Editing a minibinder against an ArsR/SmtB family transcription factor

The target is a metalloregulator ArsR/SmtB family transcription factor from Actinomycetes.

Target sequence: MNASPAVDGVVVELCAVLGDETRWQILTLLGARAASASELSRELPVSRQAIAKHLELLAQVGLAERERAGREVRYRALGSRLTELAEQLETIGRGWDVRLARLKDVAESLPQE

Starting binder sequence: QKLEFDQEAYDFFSDLAKEAKDEEFREGFESTADFLKNVAEQSESDYWYALVIGYDLADDYEEQLAQ

A model of the two together, with the target as the first chain:
Amino acid sequence: MNASPAVDGVVVELCAVLGDETRWQILTLLGARAASASELSRELPVSRQAIAKHLELLAQVGLAERERAGREVRYRALGSRLTELAEQLETIGRGWDVRLARLKDVAESLPQE
Amino acid sequence: QKLEFDQEAYDFFSDLAKEAKDEEFREGFESTADFLKNVAEQSESDYWYALVIGYDLADDYEEQLAQ
């Protein structure tokens, strides 16, 4: 069984979550400071219910962390998952470049007529 | 993570549901309380979503009363 589907599945999931403009705006604001759905709804033209759903999607994939203080739930952005994604994408890209370089070496070393 | 019944939160939303005269507030607090009561039937994300919405609704309600 190949291991690529498992890695690709994680990468695809994170990219899908990051690929929504509203979720990206939310994540950017959370990067500056922890915030609640109510606080974010004052800064974005998005309902509190929609923001709460976005926040939970971010938490599910590890891009945000919940912080509960009494009756307030705030979220904080987590950089570690983004760093992991960047490393995975870099590894994939380097792997393609290495494979391409090997094909070039083989082609150039072939006998010429 | 195992979700556990939060008696304090349940009582809080149940009490607000009994106090609220506005139908939207009352129904929202009742829905939150029912959701918290049925903890075994919830995913973690749905549970946290319900708490977030419920407490936000309580904040709105308290702001309205402070007017």

All structures and binding effects described here are computed, not measured.

Problem: The starting design is the current lead, and it has no dependable modelled pose, so S45 in its helix 3 has no known partners. With S45I, is predicted binding tightened or loosened?

Solution: Loosened, by the look of the model. The mutant also lacks a dependable pose, so no contact explains the decline.

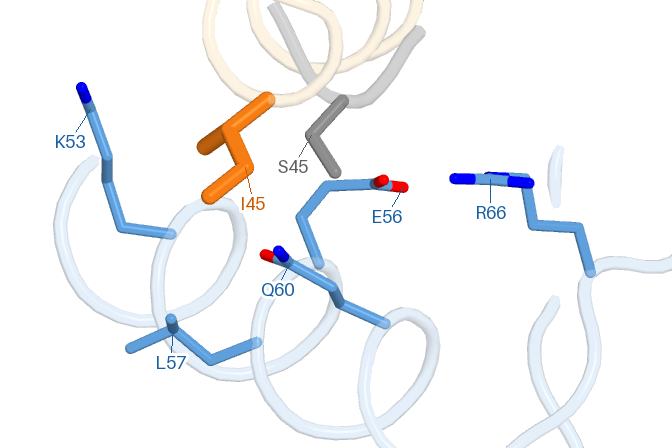
S45I near target K53, E56, Q60 and R66, with the old side chain gray, the new one orange and target residues blue. Each close-up shows one of several predicted models, with close polar atoms joined by dashes; the text counts only contacts that most of the models share.

Problem: Binder W48 and D60, both in helix 3, likewise have no assignable contacts. Is W48D+D60E a predicted improvement over the current lead?

Solution: No, it is a predicted step backward. The binder remains unplaced, and the effects of the two edits cannot be separated.

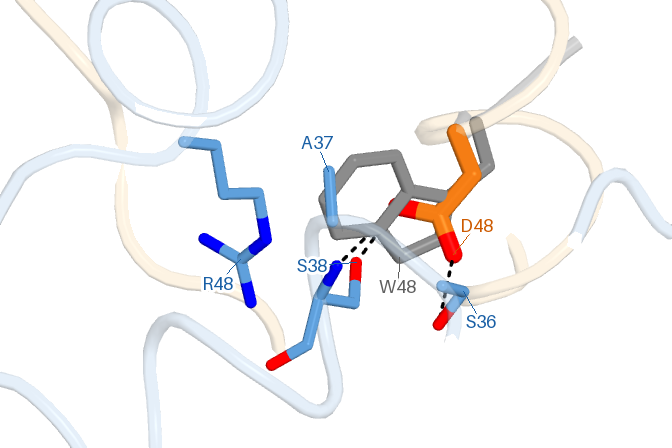
W48D near target S36, A37, S38 and R48, with the old binder laid onto the new pose.

Problem: Binder D56 is another helix 3 residue without a known partner. Does D56I give better predicted affinity than the current lead has?

Solution: Yes, better predicted affinity, and D56I is carried forward. A credible pose appears, with I56 resting against target R48. Arginine has a hydrocarbon stem beneath its charged tip, and isoleucine probably suits that surface.

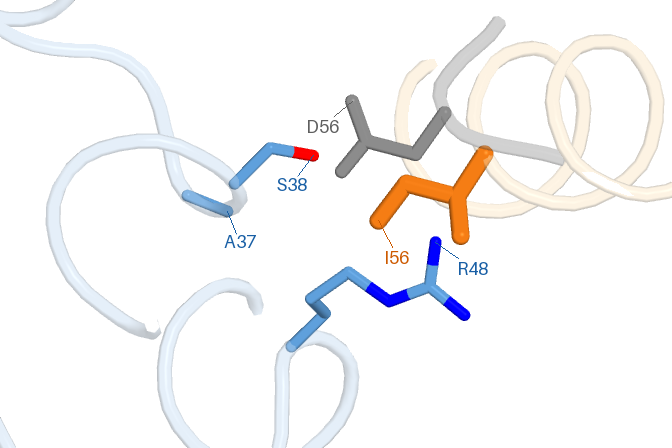
D56I near target A37, S38 and R48.

Problem: Binder W48 now lies against target E56, R66, R68 and V73, while binder V52, a turn along the helix, also meets V73. What would you expect W48K+V52Y to do to binding, if anything?

Solution: Probably weaken it greatly. The model can no longer place the binder reliably. Lysine may be repelled by the two arginines, or tyrosine may crowd the space valine filled, but neither edit is isolated.

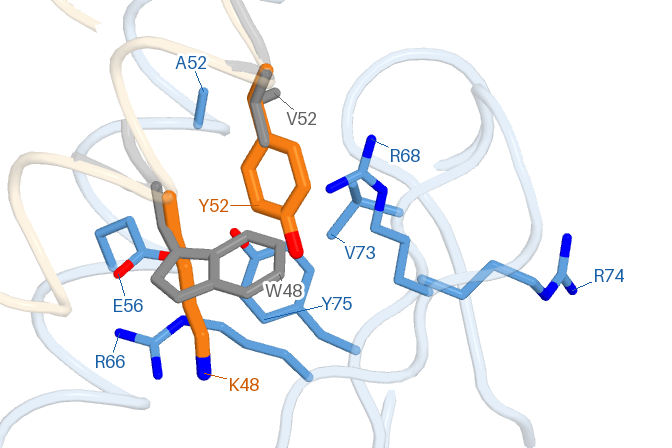
W48K+V52Y laid onto the earlier pose, near target A52, E56, R66, R68 and V73.

Problem: Binder A9 in helix 1 grazes target R68, and binder S45 brushes target E56, Q60 and R66. Is predicted binding better after A9Y+S45F, or not?

Solution: It is predicted to be far worse, and the pose dissolves. Two small side chains become aromatic rings at the edge of the interface, and either might lack room.

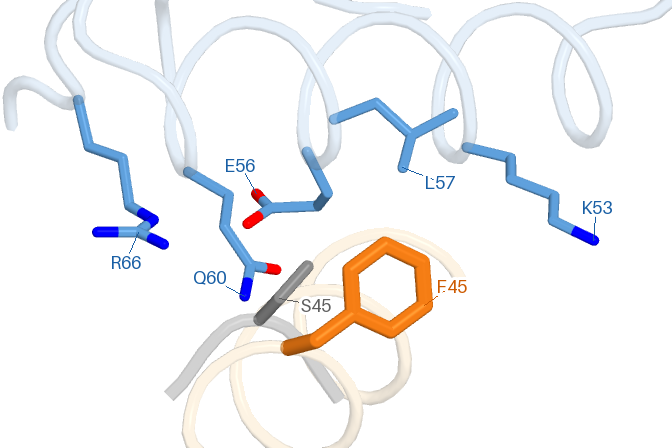
S45F near target K53, E56, L57, Q60 and R66.

Problem: Binder W48 covers target E56, R66, R68 and V73. Does W48Y do anything to predicted binding?

Solution: Yes, it sharply weakens predicted binding, leaving no trustworthy pose. Tyrosine keeps an aromatic face, so the cost is hard to explain from contacts. It may depend on the surrounding binder residues.

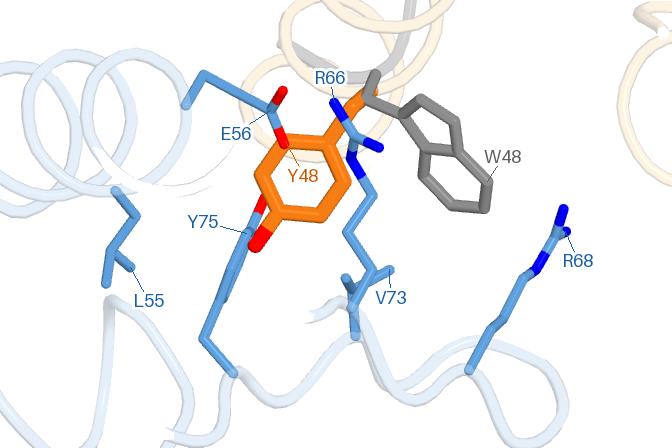
W48Y laid onto the earlier pose, near target E56, R66, R68, V73 and Y75.

Problem: Binder Y47 in helix 3 has no consistent contact with the target. With Y47W, is modelled binding tightened or loosened?

Solution: Seemingly neither, and the edit is not kept. W47 just reaches target R68, and binder L51 settles more firmly against that arginine, but these additions apparently bring no net gain.

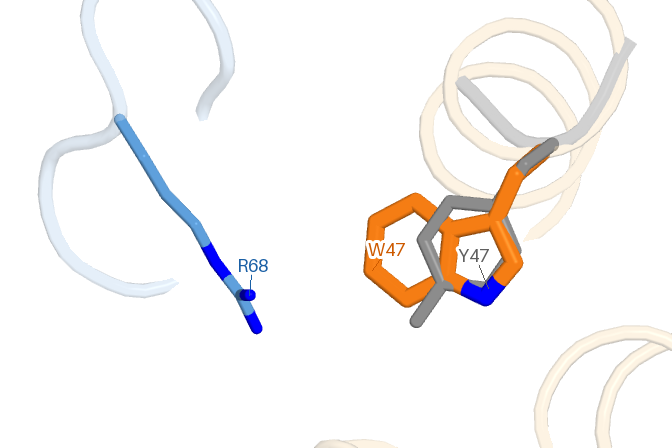
Y47W near target R68.

Problem: Binder Y55 in helix 3 hydrogen-bonds to target R68 and leans on R71 in a target loop. Is Y55Q a predicted improvement over the current lead?

Solution: No, it is a predicted step backward. Q55 still lies against R71, and binder V52 gains contact with target A52. However, the hydrogen bond to R68 disappears, as does the salt bridge from binder D59 to R71. Those losses may matter in this setting.

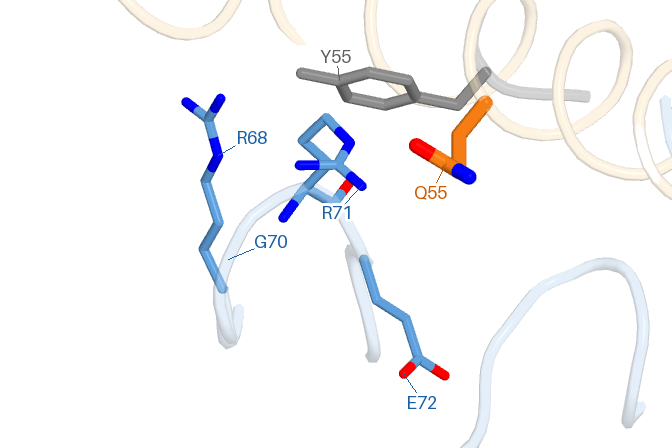
Y55Q near target R68, G70, R71 and E72.

Problem: Target R71 is met by the ring of binder F12 in helix 1 and by a salt bridge from binder D59 in helix 3. Does F12E+D59W give better predicted affinity?

Solution: No, much poorer predicted affinity, with no reliable pose. The edits exchange the places of ring and acid, disturbing both contacts at once. Their arrangement plausibly matters, though either edit could be responsible.

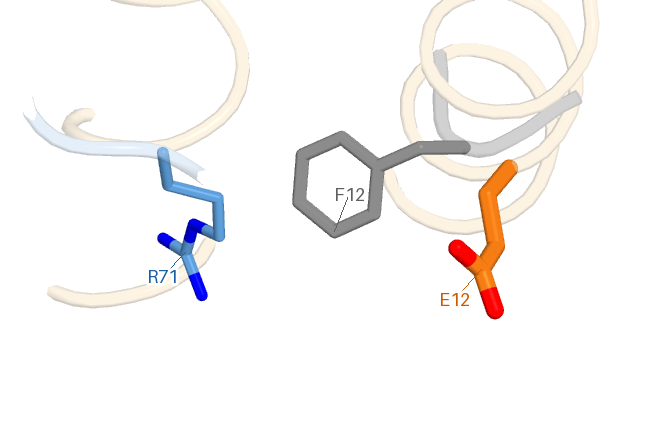
F12E laid onto the earlier pose, near target R71.

Problem: In helix 3, binder Y49 rests on target A52 and K53, and binder L51 skims target R68. What would you expect Y49F+L51A to do to binding?

Solution: Probably weaken it a great deal. The binder loses its defined placement. Removing the tyrosine hydroxyl or most of the leucine side chain could be the cause, and this mutant cannot tell us which.

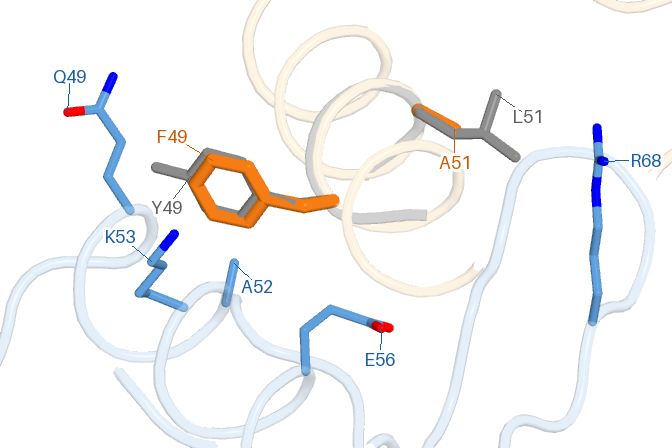
Y49F+L51A laid onto the earlier pose, near target Q49, A52, K53, E56 and R68.

Problem: Binder D60 forms a salt bridge with target R48. Is predicted binding better after D60N, or not?

Solution: It is predicted to be much worse, and no convincing pose remains. Asparagine is about the size of aspartate but neutral, which suggests that the negative charge facing R48 is important.

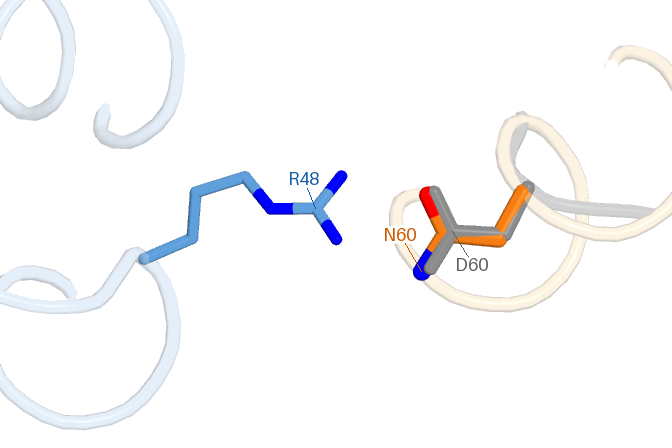
D60N laid onto the earlier pose, near target R48.

Problem: Binder I53 in helix 3 presses against target Q49. Does I53T do anything to predicted binding?

Solution: Yes, it strengthens predicted binding, and I53T joins D56I in the current lead. T53 touches target Q49 and A52 only lightly. A smaller, more polar side chain may sit more comfortably beside the glutamine, although the contacts do not establish why.

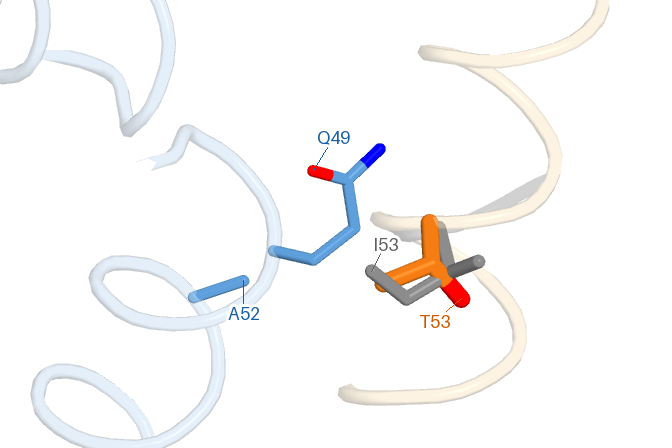
I53T near target Q49 and A52.

Problem: In this lead, binder W48 still covers target E56, R66, R68 and V73, and binder Y55 still hydrogen-bonds to target R68 and leans on R71. With W48Y+Y55Q, is predicted binding tightened or loosened?

Solution: Greatly tightened, by the look of the model, and both edits are carried forward. Y48 keeps the tryptophan's partners, while Q55 hydrogen-bonds to R71. Binder A9 and F13 now meet R71 too, and binder Y47 hydrogen-bonds to R68. Binder D59 and E62 lose their salt bridges to R71, and binder E44 stops packing against target R66.

Two smaller side chains may let the binder reseat around these arginines. Each edit did badly alone, before I53T was present, so the gain could depend on their pairing, on T53, or on both.

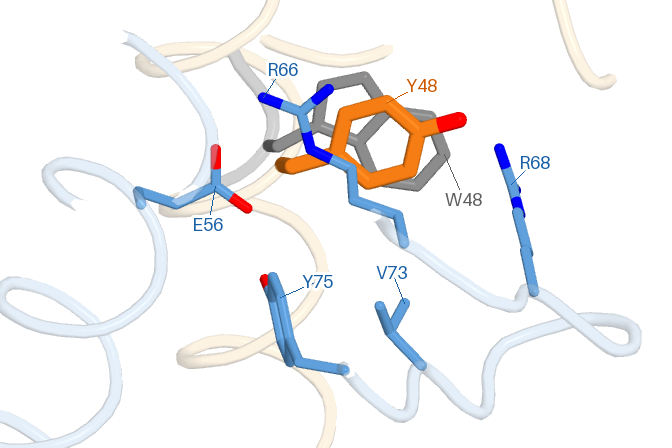
W48Y near target E56, R66, R68, V73 and Y75.

Problem: Binder Q7 in helix 1 and E24 in helix 2 make no lasting contact with the target. Is Q7R+E24D a predicted improvement over the current lead?

Solution: No, it is a large predicted step backward. Neither new residue engages the target, yet binder L51 loses contact with target R71, and binder E44 packs against target R66 again. The effect appears indirect, perhaps through the binder's fold.

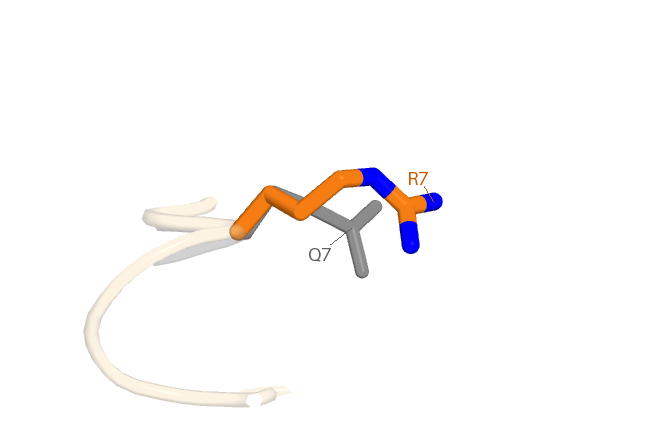
Q7R, with no target residue close enough to be drawn.

Problem: Binder Q7 has no steady partner on the target. Does Q7R alone give better predicted affinity?

Solution: No, poorer predicted affinity. R7 finds no partner either, binder Y47 loses its hydrogen bond to target R68, and binder E44 again packs against target R66. Added positive charge may be unwelcome opposite an arginine-rich surface. The decline is smaller than with both edits, suggesting that E24D adds a cost of its own.

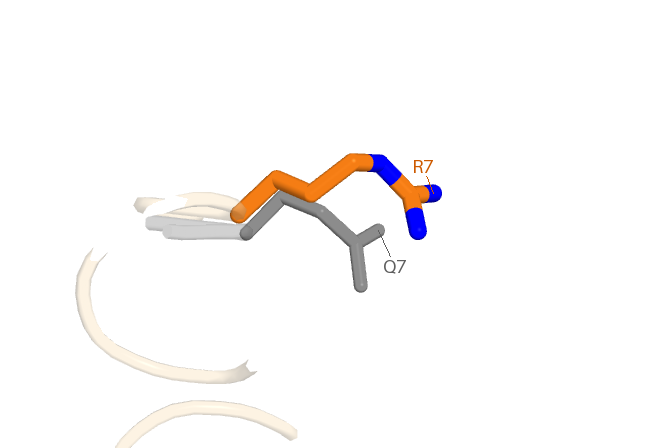
Q7R on its own, with no target residue near enough to show.

Problem: Binder Y48 covers target E56, R66, R68 and V73, while binder L57 in the same helix has no regular target contact. What would you expect Y48D+L57Y to do to binding?

Solution: Probably weaken it severely. The pose becomes uncertain. Aspartate could complement the arginines, but it cannot cover V73 as a ring does and may repel E56. L57Y might also disturb the binder's fold, so the cause remains open.

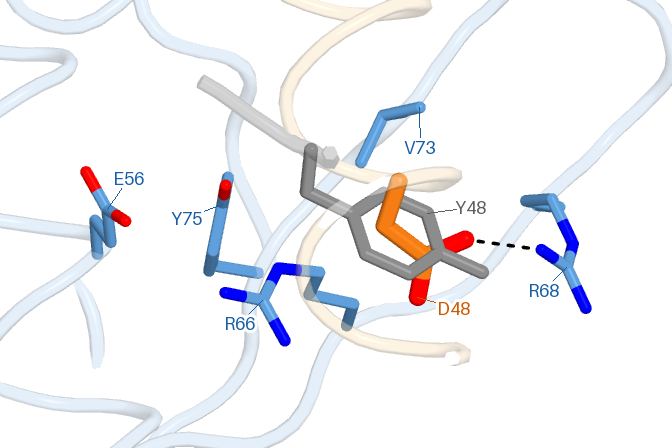
Y48D near target E56, R66, R68, V73 and Y75.

Problem: Binder Y49 lies against A52 and K53 on a target helix. Is predicted binding better after Y49I, or not?

Solution: It is predicted to be worse. I49 keeps K53 and reaches target E56 but gives up A52, while binder E44 packs against target R66. Tyrosine, with its flat ring and polar tip, probably fits this patch better than branched isoleucine.

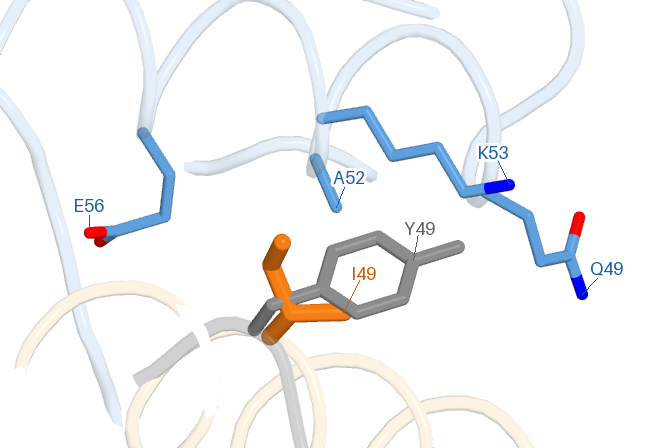
Y49I near target Q49, A52, K53 and E56.

Problem: Binder I56 rests against target R48. Does I56E do anything to predicted binding?

Solution: Yes, it weakens predicted binding. E56 of the binder lies against R48 without forming a salt bridge, and binder E44 packs against target R66. Both acids tried here fare worse than isoleucine, suggesting that this position suits a nonpolar side chain while binder D60 supplies the charge.

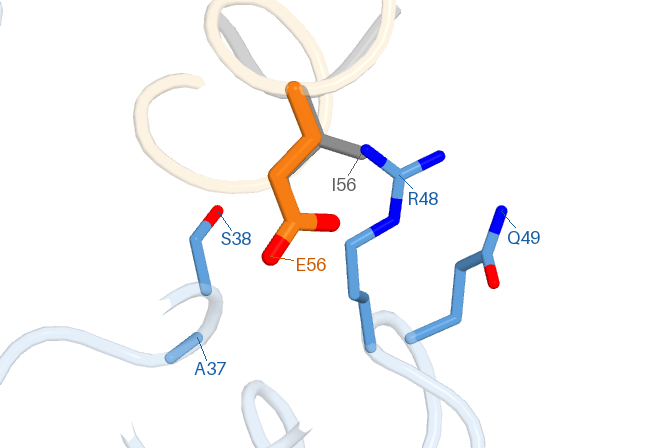
I56E near target A37, S38, R48 and Q49.

Problem: Binder S45 makes only glancing contact with target E56, Q60 and R66. With S45E, is predicted binding tightened or loosened?

Solution: Much loosened, by the look of the model. E45 packs against Q60, and binder E63 gains a salt bridge to target R48. But binder E44 loses its salt bridge to R66, binder Y48 leaves target E56, and binder A9 leaves target R71. A longer side chain, carrying a negative charge near target E56, may push the binder out of position.

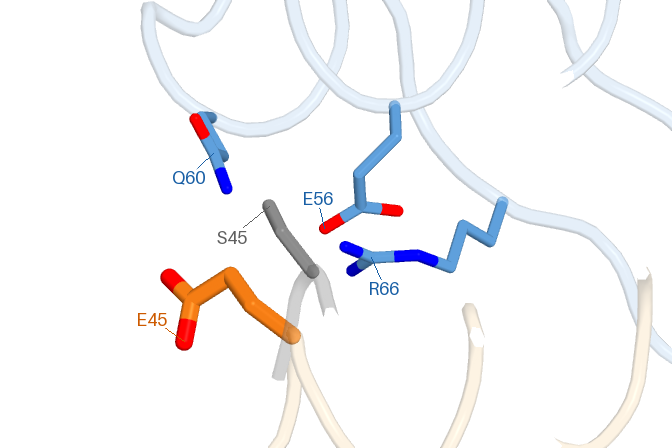
S45E near target E56, Q60 and R66.

The best design overall is W48Y+I53T+Y55Q+D56I. It is predicted to bind far better than the starting design, and its interface is modelled with confidence.

Its sequence: QKLEFDQEAYDFFSDLAKEAKDEEFREGFESTADFLKNVAEQSESDYYYALVTGQILADDYEEQLAQ

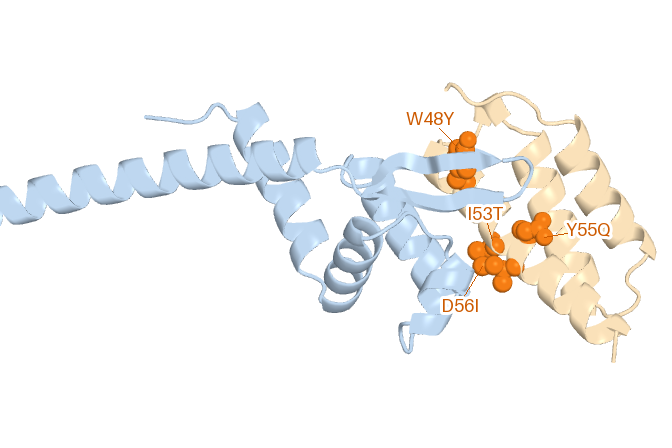
The whole final complex, with the target pale blue, the binder pale orange and side chains that differ from the start as orange spheres.

The predictions favor a binder that meets this target's arginines with both packing and polar partners, mostly from helix 3. Target R48 takes nonpolar I56 and acidic D60. The patch of target E56, R66, R68 and V73 takes an aromatic at binder position 48, with tyrosine preferred in the company of T53 and Q55. Binder E44 and D6 form salt bridges to R66 and R68 respectively, and binder Y47 hydrogen-bonds to R68.

Target R71 is surrounded by binder A9, F12, F13 and L51, and hydrogen-bonded by Q55. Binder V52 covers target A52 and V73, and binder Y49 covers target A52 and K53. Several of these roles rest on the modelled contacts without a separate test, and binder D59 remains near the like charge of target E72.

The predictions also favor a small serine at binder position 45 and threonine over isoleucine at 53. They argue against acids at 45 or 56, neutralizing D60, replacing Y49 with isoleucine, and adding arginine at 7. Residues away from the interface can still matter, and edits that do poorly alone can do well together on a changed background.